Substitutions in an antibody against a Burkholderiaceae fimbrial protein

Target fimbrial protein: MTSITARGCNVTTPSVGVTLPSVSLSSPASTGAVAGNTPFSLGLNCSAGTLVNLTLTDATTPSNTSNVLTLGSGATASGVGTQIPNGMTPIVYGADSSAAGNNNQWFAGTANGGPMTLPLNVRYIRTANPITPGKVAGLATFTLSYQ

Starting antibody Fv: VH: QVQLQQSGADLVRPGASVKLSCTASGFFFANTLMHWVKQRPEQGLEWIGRILPGVDFKKYAPKFQDKATLTADTSSNTAYLQLSSLTSEDTAVYYCGRRTDFDSWGQGTTLTVSS VL: DIVMTQSQKLMSTSVGDRVSITCKASQIVRNWVAWYQQKPGQSPKPLIYLASNRHTGVPDRFTGSGSGTDFTLTINNVQSDDLADYFCLQYYDSPQTFGAGTKLELK

Backbone model:
């Protein structure tokens, strides 16, 4: 008898669009003020025992390693960006790589087998004064690694 | 296993257009930045641009802004490079690459522009 | 555009030698540099990402170093299979740009 246990995940939510509520960020407000926290989830289907590591990459500016997503195509606002908190801590964007030990890769959990949901949030953050009101848009990709 | 399979060599006339393909397997294509480069012996490798196949997002090198059009079809996991108004300067090998650090390369497509 | 300069176009070596191939960026690119190996008629093979990390399957005799503007690919104990073209890429800023390459050949 020979048994080989495959490790890995299939993505069940290949694209997640999140529409944040319209918010009025009053002026003057300090840089770093946040608003509009909106939950979303990534869906995976994983073999049991898989250690799931995740890197999010800013698709607009792949070299961005801050915790603020750059405004993407079609954005008209200024002085504001978006963040993706994991719990209380906004994630830091990392290199567009699946390599083990990729920069700003974070441990998302151990799979129990079958469906796995990764709860996240997205929010506005004030990056400058003054803010120019308008459309805020951003794009991120996510990469799974199993180390 | 990650694979990038490119279309075969092509011989075209000046002034025409051509559409080169790169079919991906072994990874989540719709969520992965795909890149294109041009290789000529005298000029080396030149980055053309990138596309995120799942959405309408493209970025071009300024040199290729009016020459190249990047598209993708997520139902067939295929990225495309269209080159217009072909001249002899477009004769090259064209590669597709996965991710911004090019951690996988297609086998290349040789394009020859000749009258 | 950021220019990546590989000052040596051709380097001659012997099996067992240590060689260093350099790449200089015209502006600071931090550690956003990759290295590739290309043999005639083949597509490039990734060696190094983020200046110093080896890709899976790359022998440990290949090492990358540097940050800022000056980068080096070092090949220890050169093997005959290492005779190829080597080039760098900066992927810090768009357009991403490649070095012109360094050919490694036997003496």
């Amino acid at each position: 008898m020979t048994s080989i246990t495959a490790r890995g995940c299939n993505v069940t939510t290949p694209s997640v669009g999140v529409t944040l509520p319209s918010v009025s960020l009053s002026s003057p407000a300090s840089t770093g003020a946040v608003a509009g926290n909106t939950p979303f989830s990534l869906g995976l289907n994983c073999s049991a025992g898989t250690l799931v590591n995740l890197t999010l990459t800013d698709a607009t500016t792949p070299s961005n390693t801050s915790n603020v997503l750059t405004l993407g195509s079609g954005a008209t606002a200024s002085g504001v960006g978006t963040q993706i908190p994991n719990g209380m801590t906004p994630i830091v964007y990392g290199a567009d790589s699946s390599a083990a030990g990729n920069n700003n890769q974070w441990f998302a959990g151990t799979a129990n087998g079958g469906p796995m949901t990764l709860p996240l949030n997205v929010r506005y953050i004030r990056t400058a004064n003054p803010i120019t009101p308008g459309k805020v848009a951003g794009l991120a990709t996510f990469t799974l690694s199993y180390q | 296993q990650v694979q990038l399979q490119q279309s075969g060599a092509d011989l075209v006339r000046p002034g025409a257009s051509v559409k080169l393909s790169c079919t991906a397997s072994g990874f989540f294509f719709a969520n992965t930045l795909m890149h294109w480069v041009k290789q000529r012996p005298e000029q080396g490798l030149e980055w053309i641009g990138r596309i995120l196949p799942g959405v309408d997002f493209k970025k071009y090198a300024p040199k290729f802004q009016d020459k190249a059009t990047l598209t993708a079809d997520t139902s067939s996991n295929t990225a495309y490079l269209q080159l217009s108004s072909l001249t002899s300067e477009d004769t090259a090998v064209y590669y597709c690459g996965r991710r911004t650090d090019f951690d996988s390369w297609g086998q290349g497509t040789t394009l020859t522009v000749s009258s | 555009d950021i220019v990546m300069t590989q000052s040596q176009k051709l380097m001659s070596t012997s099996v067992g030698d240590r060689v260093s191939i350099t790449c200089k960026a015209s502006q600071i690119v931090r550690n956003w540099v990759a290295w590739y190996q290309q043999k005639p008629g083949q597509s490039p093979k990734p060696l190094i990402y983020l200046a110093s990390n080896r890709h899976t399957g790359v022998p440990d005799r290949f090492t990358g170093s540097g940050s800022g503007t000056d980068f080096t690919l070092t090949i220890n104990n050169v093997q005959s299979d290492d005779l190829a073209d080597y080039f760098c890429l900066q992927y810090y800023d768009s357009p991403q740009t490649f070095g012109a390459g360094t050919k490694l050949e036997l003496k």

H: and L: mark the antibody's heavy and light chains, each numbered sequentially, and unprefixed residues belong to the target. At the start, the heavy chain meets strand residues Val11 and Thr141 to Thr143, plus loop residues including Ala59, Thr60, Pro62, Asp96 and Leu139. The light chain lies against the loops around Ser63 and Ala95. All structures and outcomes here are computed, and none has been measured experimentally.

Q: H:Asp56 in CDR-H2 and L:Gln96 in CDR-L3 make no steady target contact. Are H:D56S and L:Q96Y likely to reinforce the interaction?

A: Yes, it is likely reinforced, and both substitutions carry forward. H:Ser56 stays clear of the target, L:Tyr96 grazes Pro62, and H:Arg50 gains a hydrogen bond to the Ala59 backbone, though H:Thr100 leaves Pro62. The tyrosine may help enclose the proline, but neither change is tested alone.

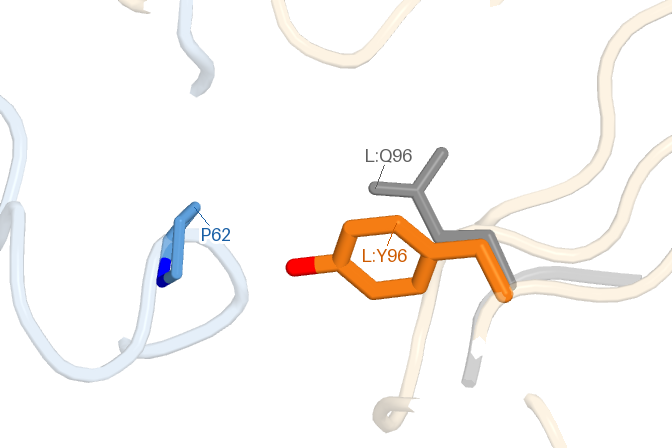
L:Q96Y beside Pro62, with the old side chain gray, the new one orange and target residues blue. Each close-up shows one of several predicted models, with close polar atoms joined by dashes; the text follows the consensus of the predictions, so the two can differ.

Q: H:Leu33 in CDR-H1 brushes Pro62 and Asp96. True or false: H:D33 in its place, the H:L33D variant, would outperform the best design so far?

A: False, it is predicted to underperform badly, with no reliable placement on the target. A carboxylate probably suits neither the nonpolar proline nor the like charge of Asp96.

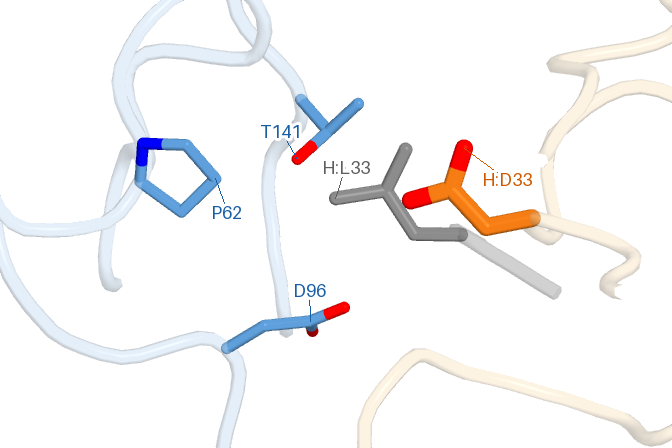
H:L33D with Pro62, Asp96 and Thr141.

Q: H:Asn31 lies against Thr141 and Phe142 and hydrogen-bonds to the Phe142 backbone, while H:Leu52 contacts Leu139 and Thr141. How would you characterise H:N31Y with H:L52I?

A: Predicted binding is severely impaired, and the complex cannot be modelled with confidence. Tyrosine may be unable to replace the small amide at the strand, though isoleucine's different branching could also interfere.

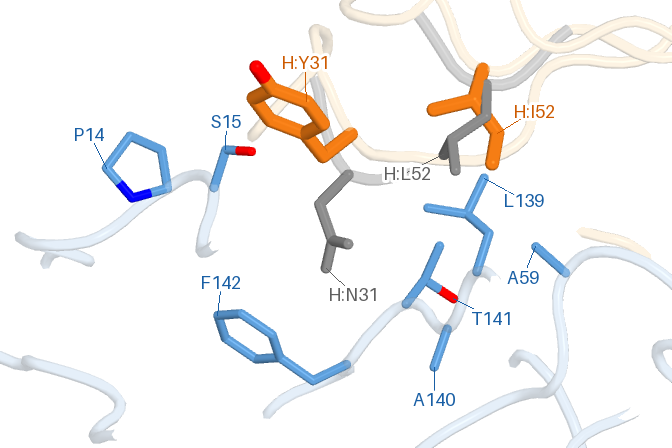
H:N31Y and H:L52I near Leu139, Thr141 and Phe142.

Q: H:Phe28 rests on Val11, Pro14 and Phe142. H:Arg50 rests on Pro62 and hydrogen-bonds to the Ala59 and Thr60 backbone. Do H:F28M and H:R50W improve or worsen binding?

A: They worsen it greatly in the prediction, leaving no trustworthy pose. Tryptophan probably cannot reproduce arginine's hydrogen bonds, and methionine lacks a flat ring. Either could be responsible.

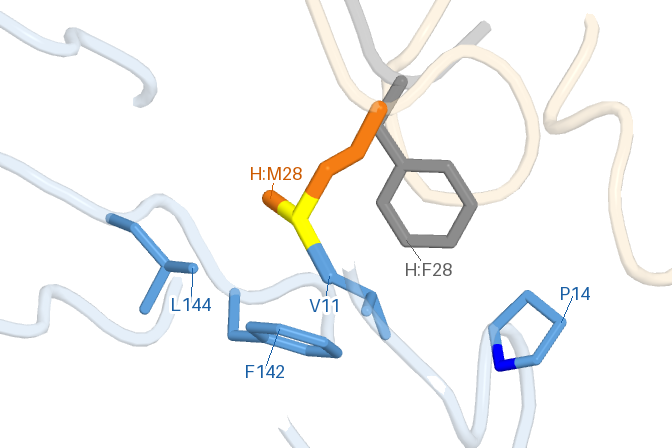
H:F28M with Val11, Pro14 and Phe142.

Q: H:Val55 sits against Leu139, and L:Tyr96 grazes Pro62. What happens with H:V55L and L:Y96F?

A: Modelled binding gets weaker. H:Leu55 only skims Leu139 and L:Phe96 loses steady contact, although H:Phe57 picks up Ala59. The compact valine may fit better, or the tyrosine hydroxyl may matter.

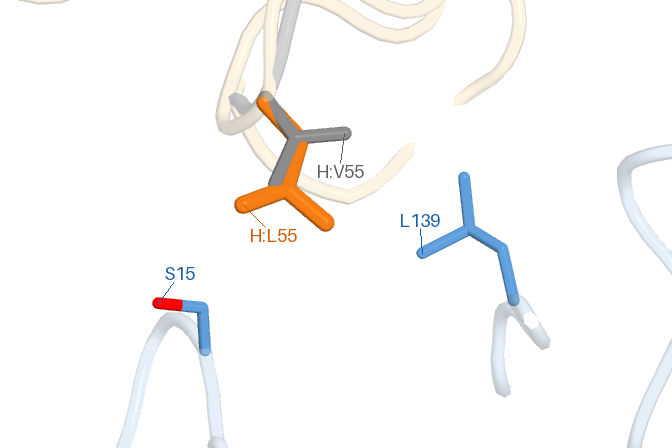
H:V55L with Ser15 and Leu139.

Q: H:Asn31 hydrogen-bonds to the Phe142 backbone, and H:Arg50 to that of Ala59 and Thr60. Is H:N31Q with H:R50L a good idea or a bad one?

A: A bad one, as predicted binding drops. H:Gln31 still touches Phe142 but bonds to the Pro14 backbone instead. H:Leu50 makes no steady contact, while H:Lys59 takes up a bond to the Thr60 backbone. The replacement bonds apparently do not make up for the originals.

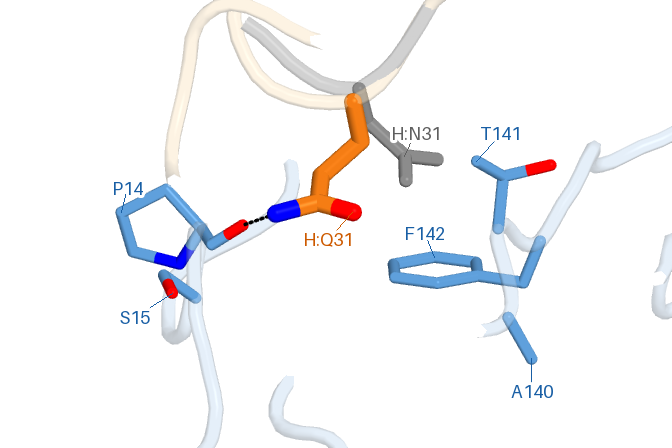
H:N31Q with Pro14, Thr141 and Phe142.

Q: H:Val55 contacts Leu139, and L:Tyr96 lightly meets Pro62. Are H:V55Y and L:Y96Q likely to reinforce the interaction?

A: No, it is likely undermined. H:Tyr55 reaches Ser15 as well as Leu139, and new hydrogen bonds form at Ser97 and Ala100. However, L:Gln96 has no steady contact and H:Arg50 loses its Ala59 bond. That bond first appeared alongside L:Tyr96, so the ring may help position the arginine, though H:V55Y could share the cost.

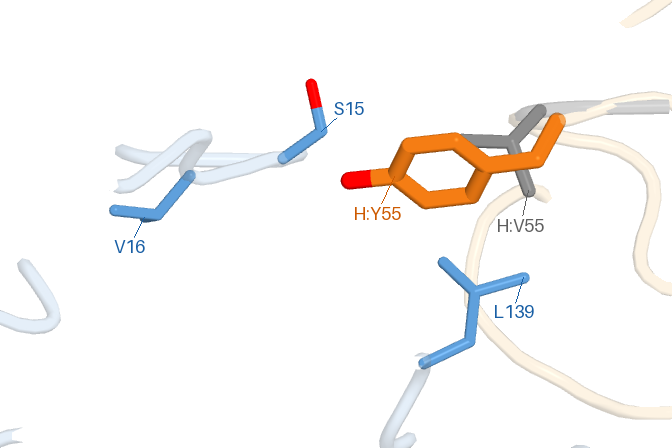
H:V55Y with Ser15, Val16 and Leu139.

Q: The framework residue L:Tyr49 leans on Ala99. True or false: the L:Y49D variant would outperform the best design so far?

A: False, the two are predicted to roughly tie, and the tyrosine stays. L:Asp49 keeps the Ala99 contact, and both it and H:Asp101 hydrogen-bond to Ser97. Meanwhile H:Arg99 loses its salt bridge to Asp96, and H:Phe28 leaves Phe142. The gains and losses may cancel.

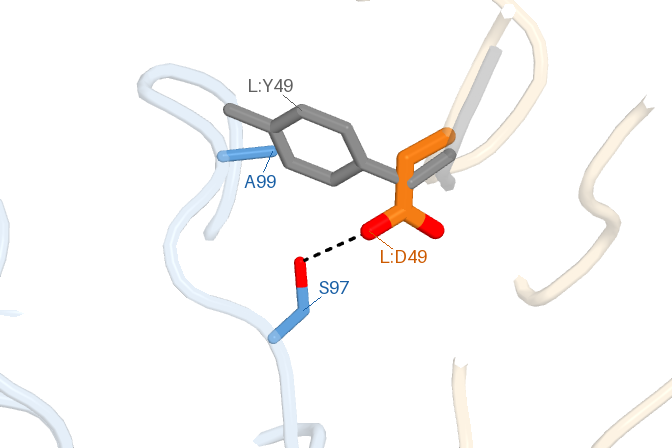
L:Y49D with Ser97 and Ala99, the old binder laid onto the new pose.

Q: H:Asn31 engages Thr141 and Phe142, while H:Phe57 covers Thr60 and Leu139. How would you characterise H:N31R with H:F57H?

A: Predicted binding is heavily impaired. The antibody shifts, H:Arg31 bonds to Ser15 and the Pro14 backbone, and H:Phe28 loses Phe142. H:His57 keeps Leu139 and bonds to the Ala59 backbone. Like glutamine, arginine seems too long to hold asparagine's place on the strand, though histidine may contribute to the loss.

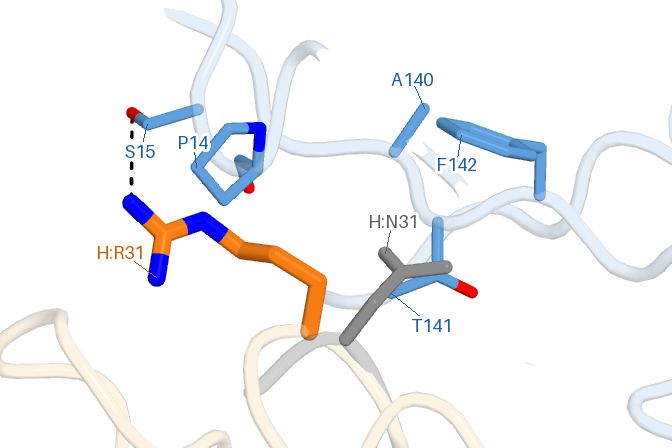
H:N31R with Pro14, Ser15 and Phe142.

Q: L:Trp32 in CDR-L1 spreads over Ser63, Thr65 and Ala95. Does L:W32G improve or worsen binding?

A: It worsens predicted binding sharply, and no dependable complex emerges. The broad indole spans two target loops, and glycine presumably leaves that space empty.

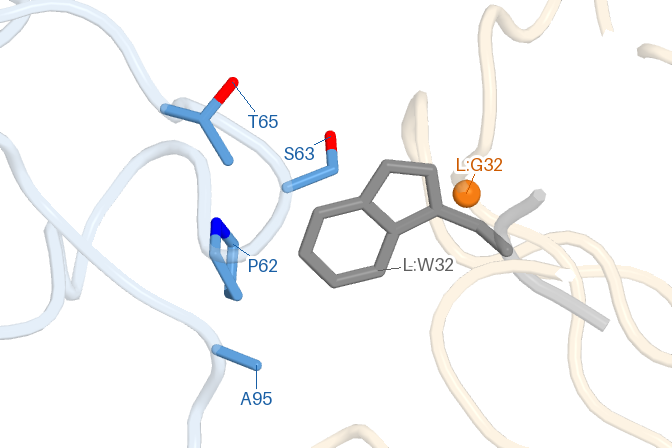
L:W32G with Pro62, Ser63, Thr65 and Ala95.

Q: H:Leu33 brushes Pro62 and Asp96, while L:His55 in CDR-L2 has no steady target contact. What happens with H:L33F and L:H55N?

A: Predicted binding improves, and both substitutions carry forward. H:Phe33 settles against Ala59 and Pro62, H:Phe57 gains Ala59, and L:Asn55 stays off the target. The gain comes despite losing the H:Arg99 salt bridge, the H:Phe28 contact with Phe142 and the H:Asn31 packing with Thr141. The ring plausibly fills a nonpolar gap, but its effect is not isolated.

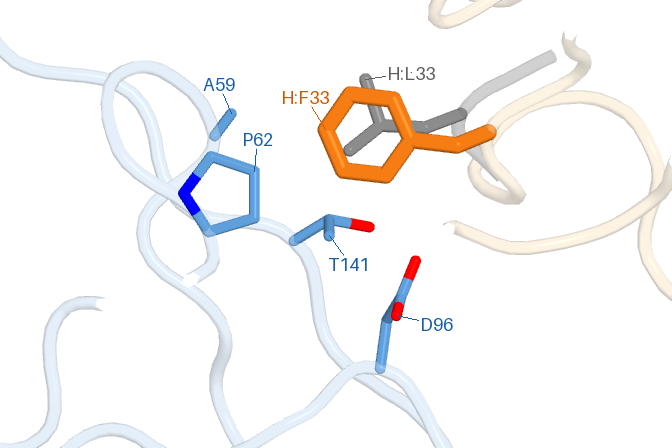
H:L33F with Ala59, Pro62, Asp96 and Thr141.

Q: H:Phe28 now rests on Val11 and Pro14, and H:Phe57 on Ala59, Thr60 and Leu139. Is H:F28Y with H:F57T a good idea or a bad one?

A: A bad one, as predicted binding drops steeply. H:Tyr28 keeps its contacts and adds a bond to the Pro14 backbone, whereas H:Thr57 retains only Leu139. Lost coverage of Ala59 and Thr60 is the likelier cause, although the pair cannot be separated.

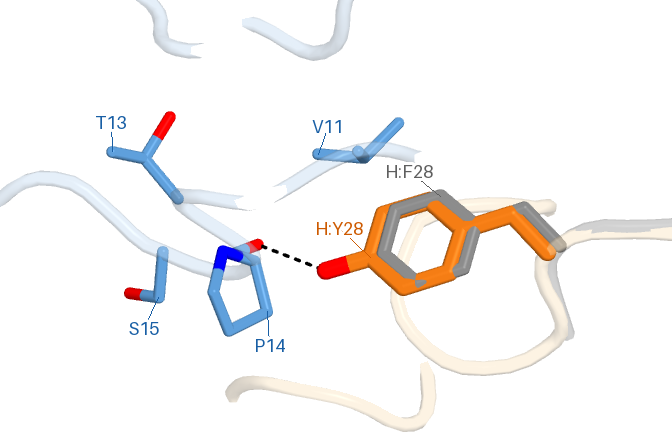
H:F28Y with Val11 and Pro14.

Q: H:Phe57 spans Ala59, Thr60 and Leu139, while L:Leu50 skims Ala95 and Asn102. Are H:F57L and L:L50K likely to reinforce the interaction?

A: No, it is likely much undermined. H:Leu57 gives up Thr60, and L:Lys50 only grazes Asn103. H:Arg50 also loses its Ala59 bond, H:Val55 leaves Leu139 and L:Trp32 leaves Pro62. The phenyl ring may brace its neighbours in a way leucine cannot, or the new charge may disturb the fit.

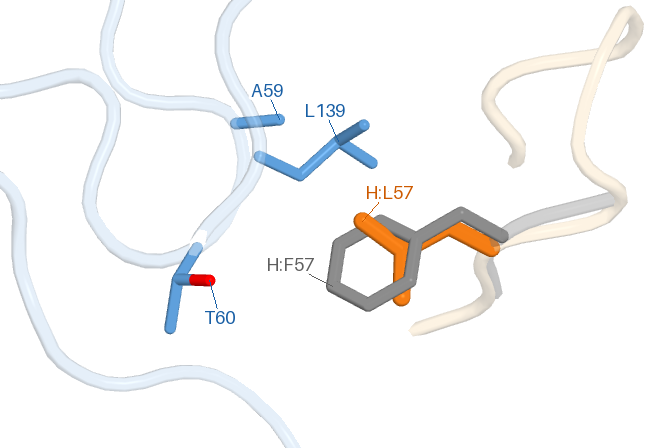
H:F57L with Ala59, Thr60 and Leu139.

Q: H:Phe57 contacts Ala59, Thr60 and Leu139, and L:Tyr49 now only brushes Ala99. True or false: H:F57H with L:Y49R would outperform the best design so far?

A: False, it is predicted to underperform. H:His57 keeps Leu139 and bonds to the Ala59 backbone, while L:Arg49 meets Ala99 and bonds to Ser98. Despite added packing elsewhere, H:Phe33 loses Pro62, and the bonds from H:Arg50 to Thr60 and L:Tyr92 to Ser63 disappear. A polar ring may support this loop less well, though arginine's part is unknown.

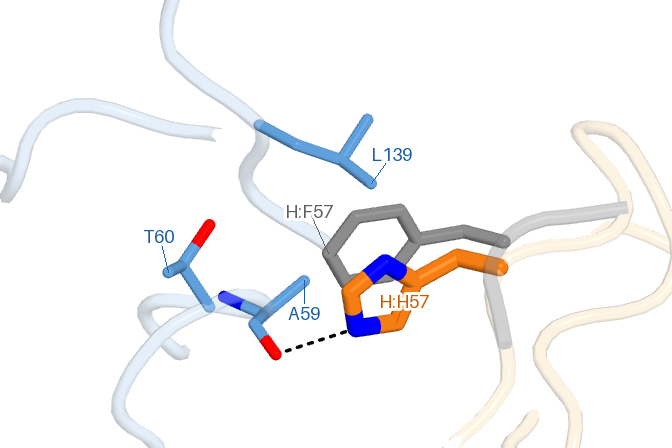
H:F57H with Ala59, Thr60 and Leu139.

Q: H:Arg99 in CDR-H3 lies along Asp96 and Ser97, and L:Leu50 skims Ala95 and Asn102. How would you characterise H:R99K with L:L50I?

A: Predicted binding is essentially unchanged, and neither substitution is kept. H:Lys99 touches Asp96, while L:Ile50 has no steady contact. Both preserve the original chemistry, and the contacts given up seem to matter little.

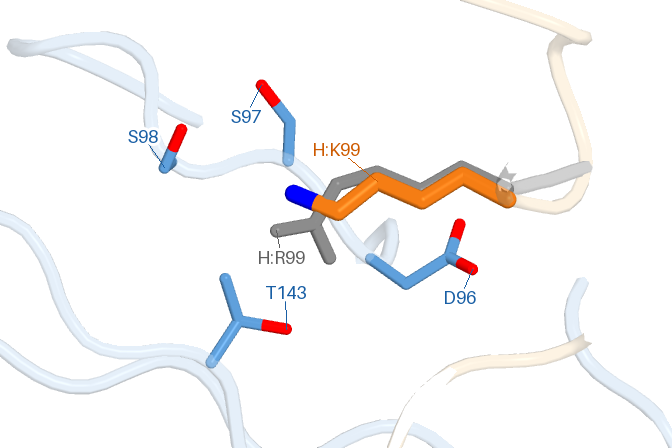
H:R99K with Asp96, Ser97, Ser98 and Thr143.

Q: H:Phe33 sits against Ala59 and Pro62. Does H:F33Y improve or worsen binding?

A: It worsens predicted binding drastically, with no credible pose. Only a hydroxyl is added, which suggests a snug, nonpolar space. That reading also fits the earlier results with aspartate and leucine.

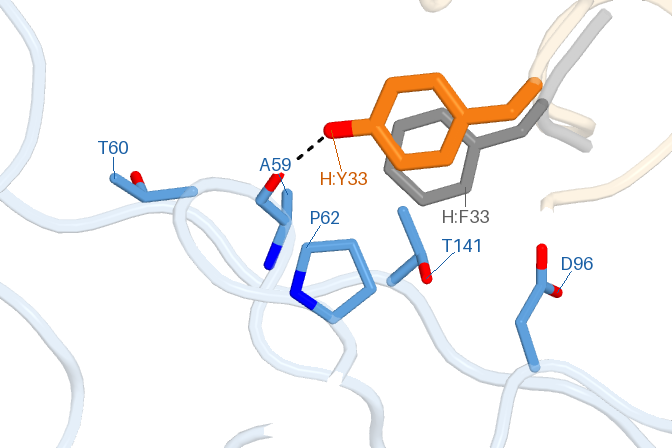
H:F33Y with Ala59, Thr60, Pro62, Asp96 and Thr141.

Q: H:Phe102 in CDR-H3 makes no steady target contact. What happens with H:F102L?

A: Predicted binding improves, and the substitution is kept. H:Leu102 also stays off the target, but H:Phe33 gains Thr141 and L:Arg30 bonds to the Ser63 backbone, while H:Phe57 loses Thr60. No direct contact explains the gain, so the smaller side chain may let the antibody's loops settle differently.

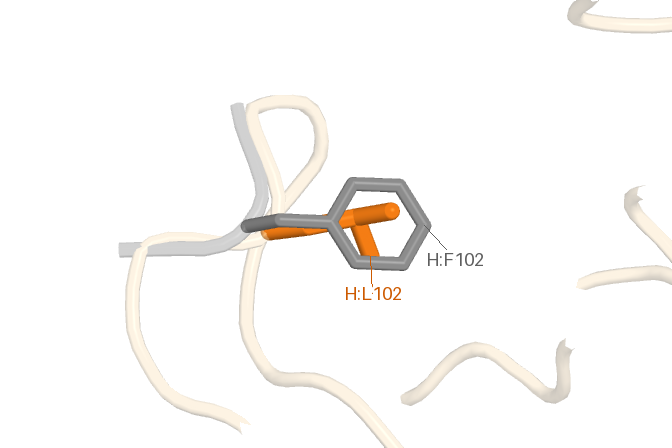
H:F102L, with no target residue close enough to be drawn.

The overall best design carries H:L33F, H:D56S, H:F102L, L:H55N and L:Q96Y. It is predicted to bind far better than the start, with a confidently modelled interface.

Final design: VH: QVQLQQSGADLVRPGASVKLSCTASGFFFANTFMHWVKQRPEQGLEWIGRILPGVSFKKYAPKFQDKATLTADTSSNTAYLQLSSLTSEDTAVYYCGRRTDLDSWGQGTTLTVSS VL: DIVMTQSQKLMSTSVGDRVSITCKASQIVRNWVAWYQQKPGQSPKPLIYLASNRNTGVPDRFTGSGSGTDFTLTINNVQSDDLADYFCLQYYDSPYTFGAGTKLELK

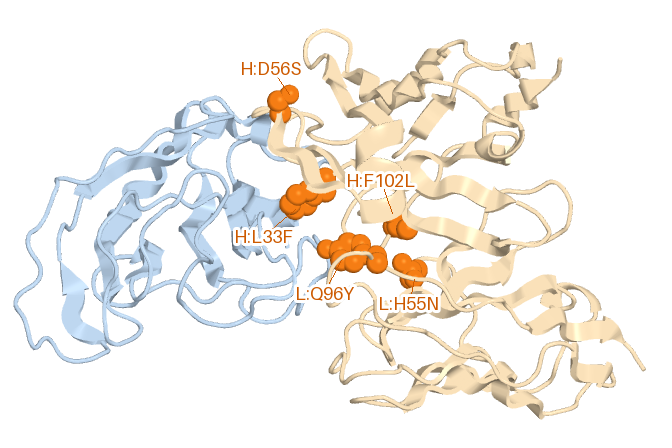
The final complex, with the target pale blue, the antibody pale orange and the substituted side chains as orange spheres.

The predictions favor nonpolar rings around the target's Ala59 to Ser63 loop. H:Phe33 covers Ala59, Pro62 and Thr141, H:Phe57 bridges Ala59 and Leu139, and L:Trp32 spans Pro62, Ser63 and Ala95. Nearby, they favor keeping L:Tyr96, compact H:Val55 against Leu139 and H:Leu52 against Thr141, along with H:Phe28 on Val11.

They also favor polar groups that meet the target's backbone: long H:Arg50 at Ala59 and Thr60, and short H:Asn31 at Thr141 and Phe142. In the final model, L:Arg30 and L:Tyr92 hold Ser63, and H:Thr100 hydrogen-bonds to Asp96. The edge around Ser97 to Ala99 seems more forgiving, tolerating L:Asp49 or H:Lys99, and the Asp96 salt bridge appears dispensable.

The clearest things to avoid, each tested alone, are aspartate or tyrosine at H:33 and loss of the L:32 side chain. The predictions also disfavor larger residues at H:31 or H:55 and replacements for H:Arg50 or H:Phe57, though that evidence comes only from paired substitutions. Extra hydrogen bonds alone are a poor guide, since several variants gain them and are still predicted to bind worse.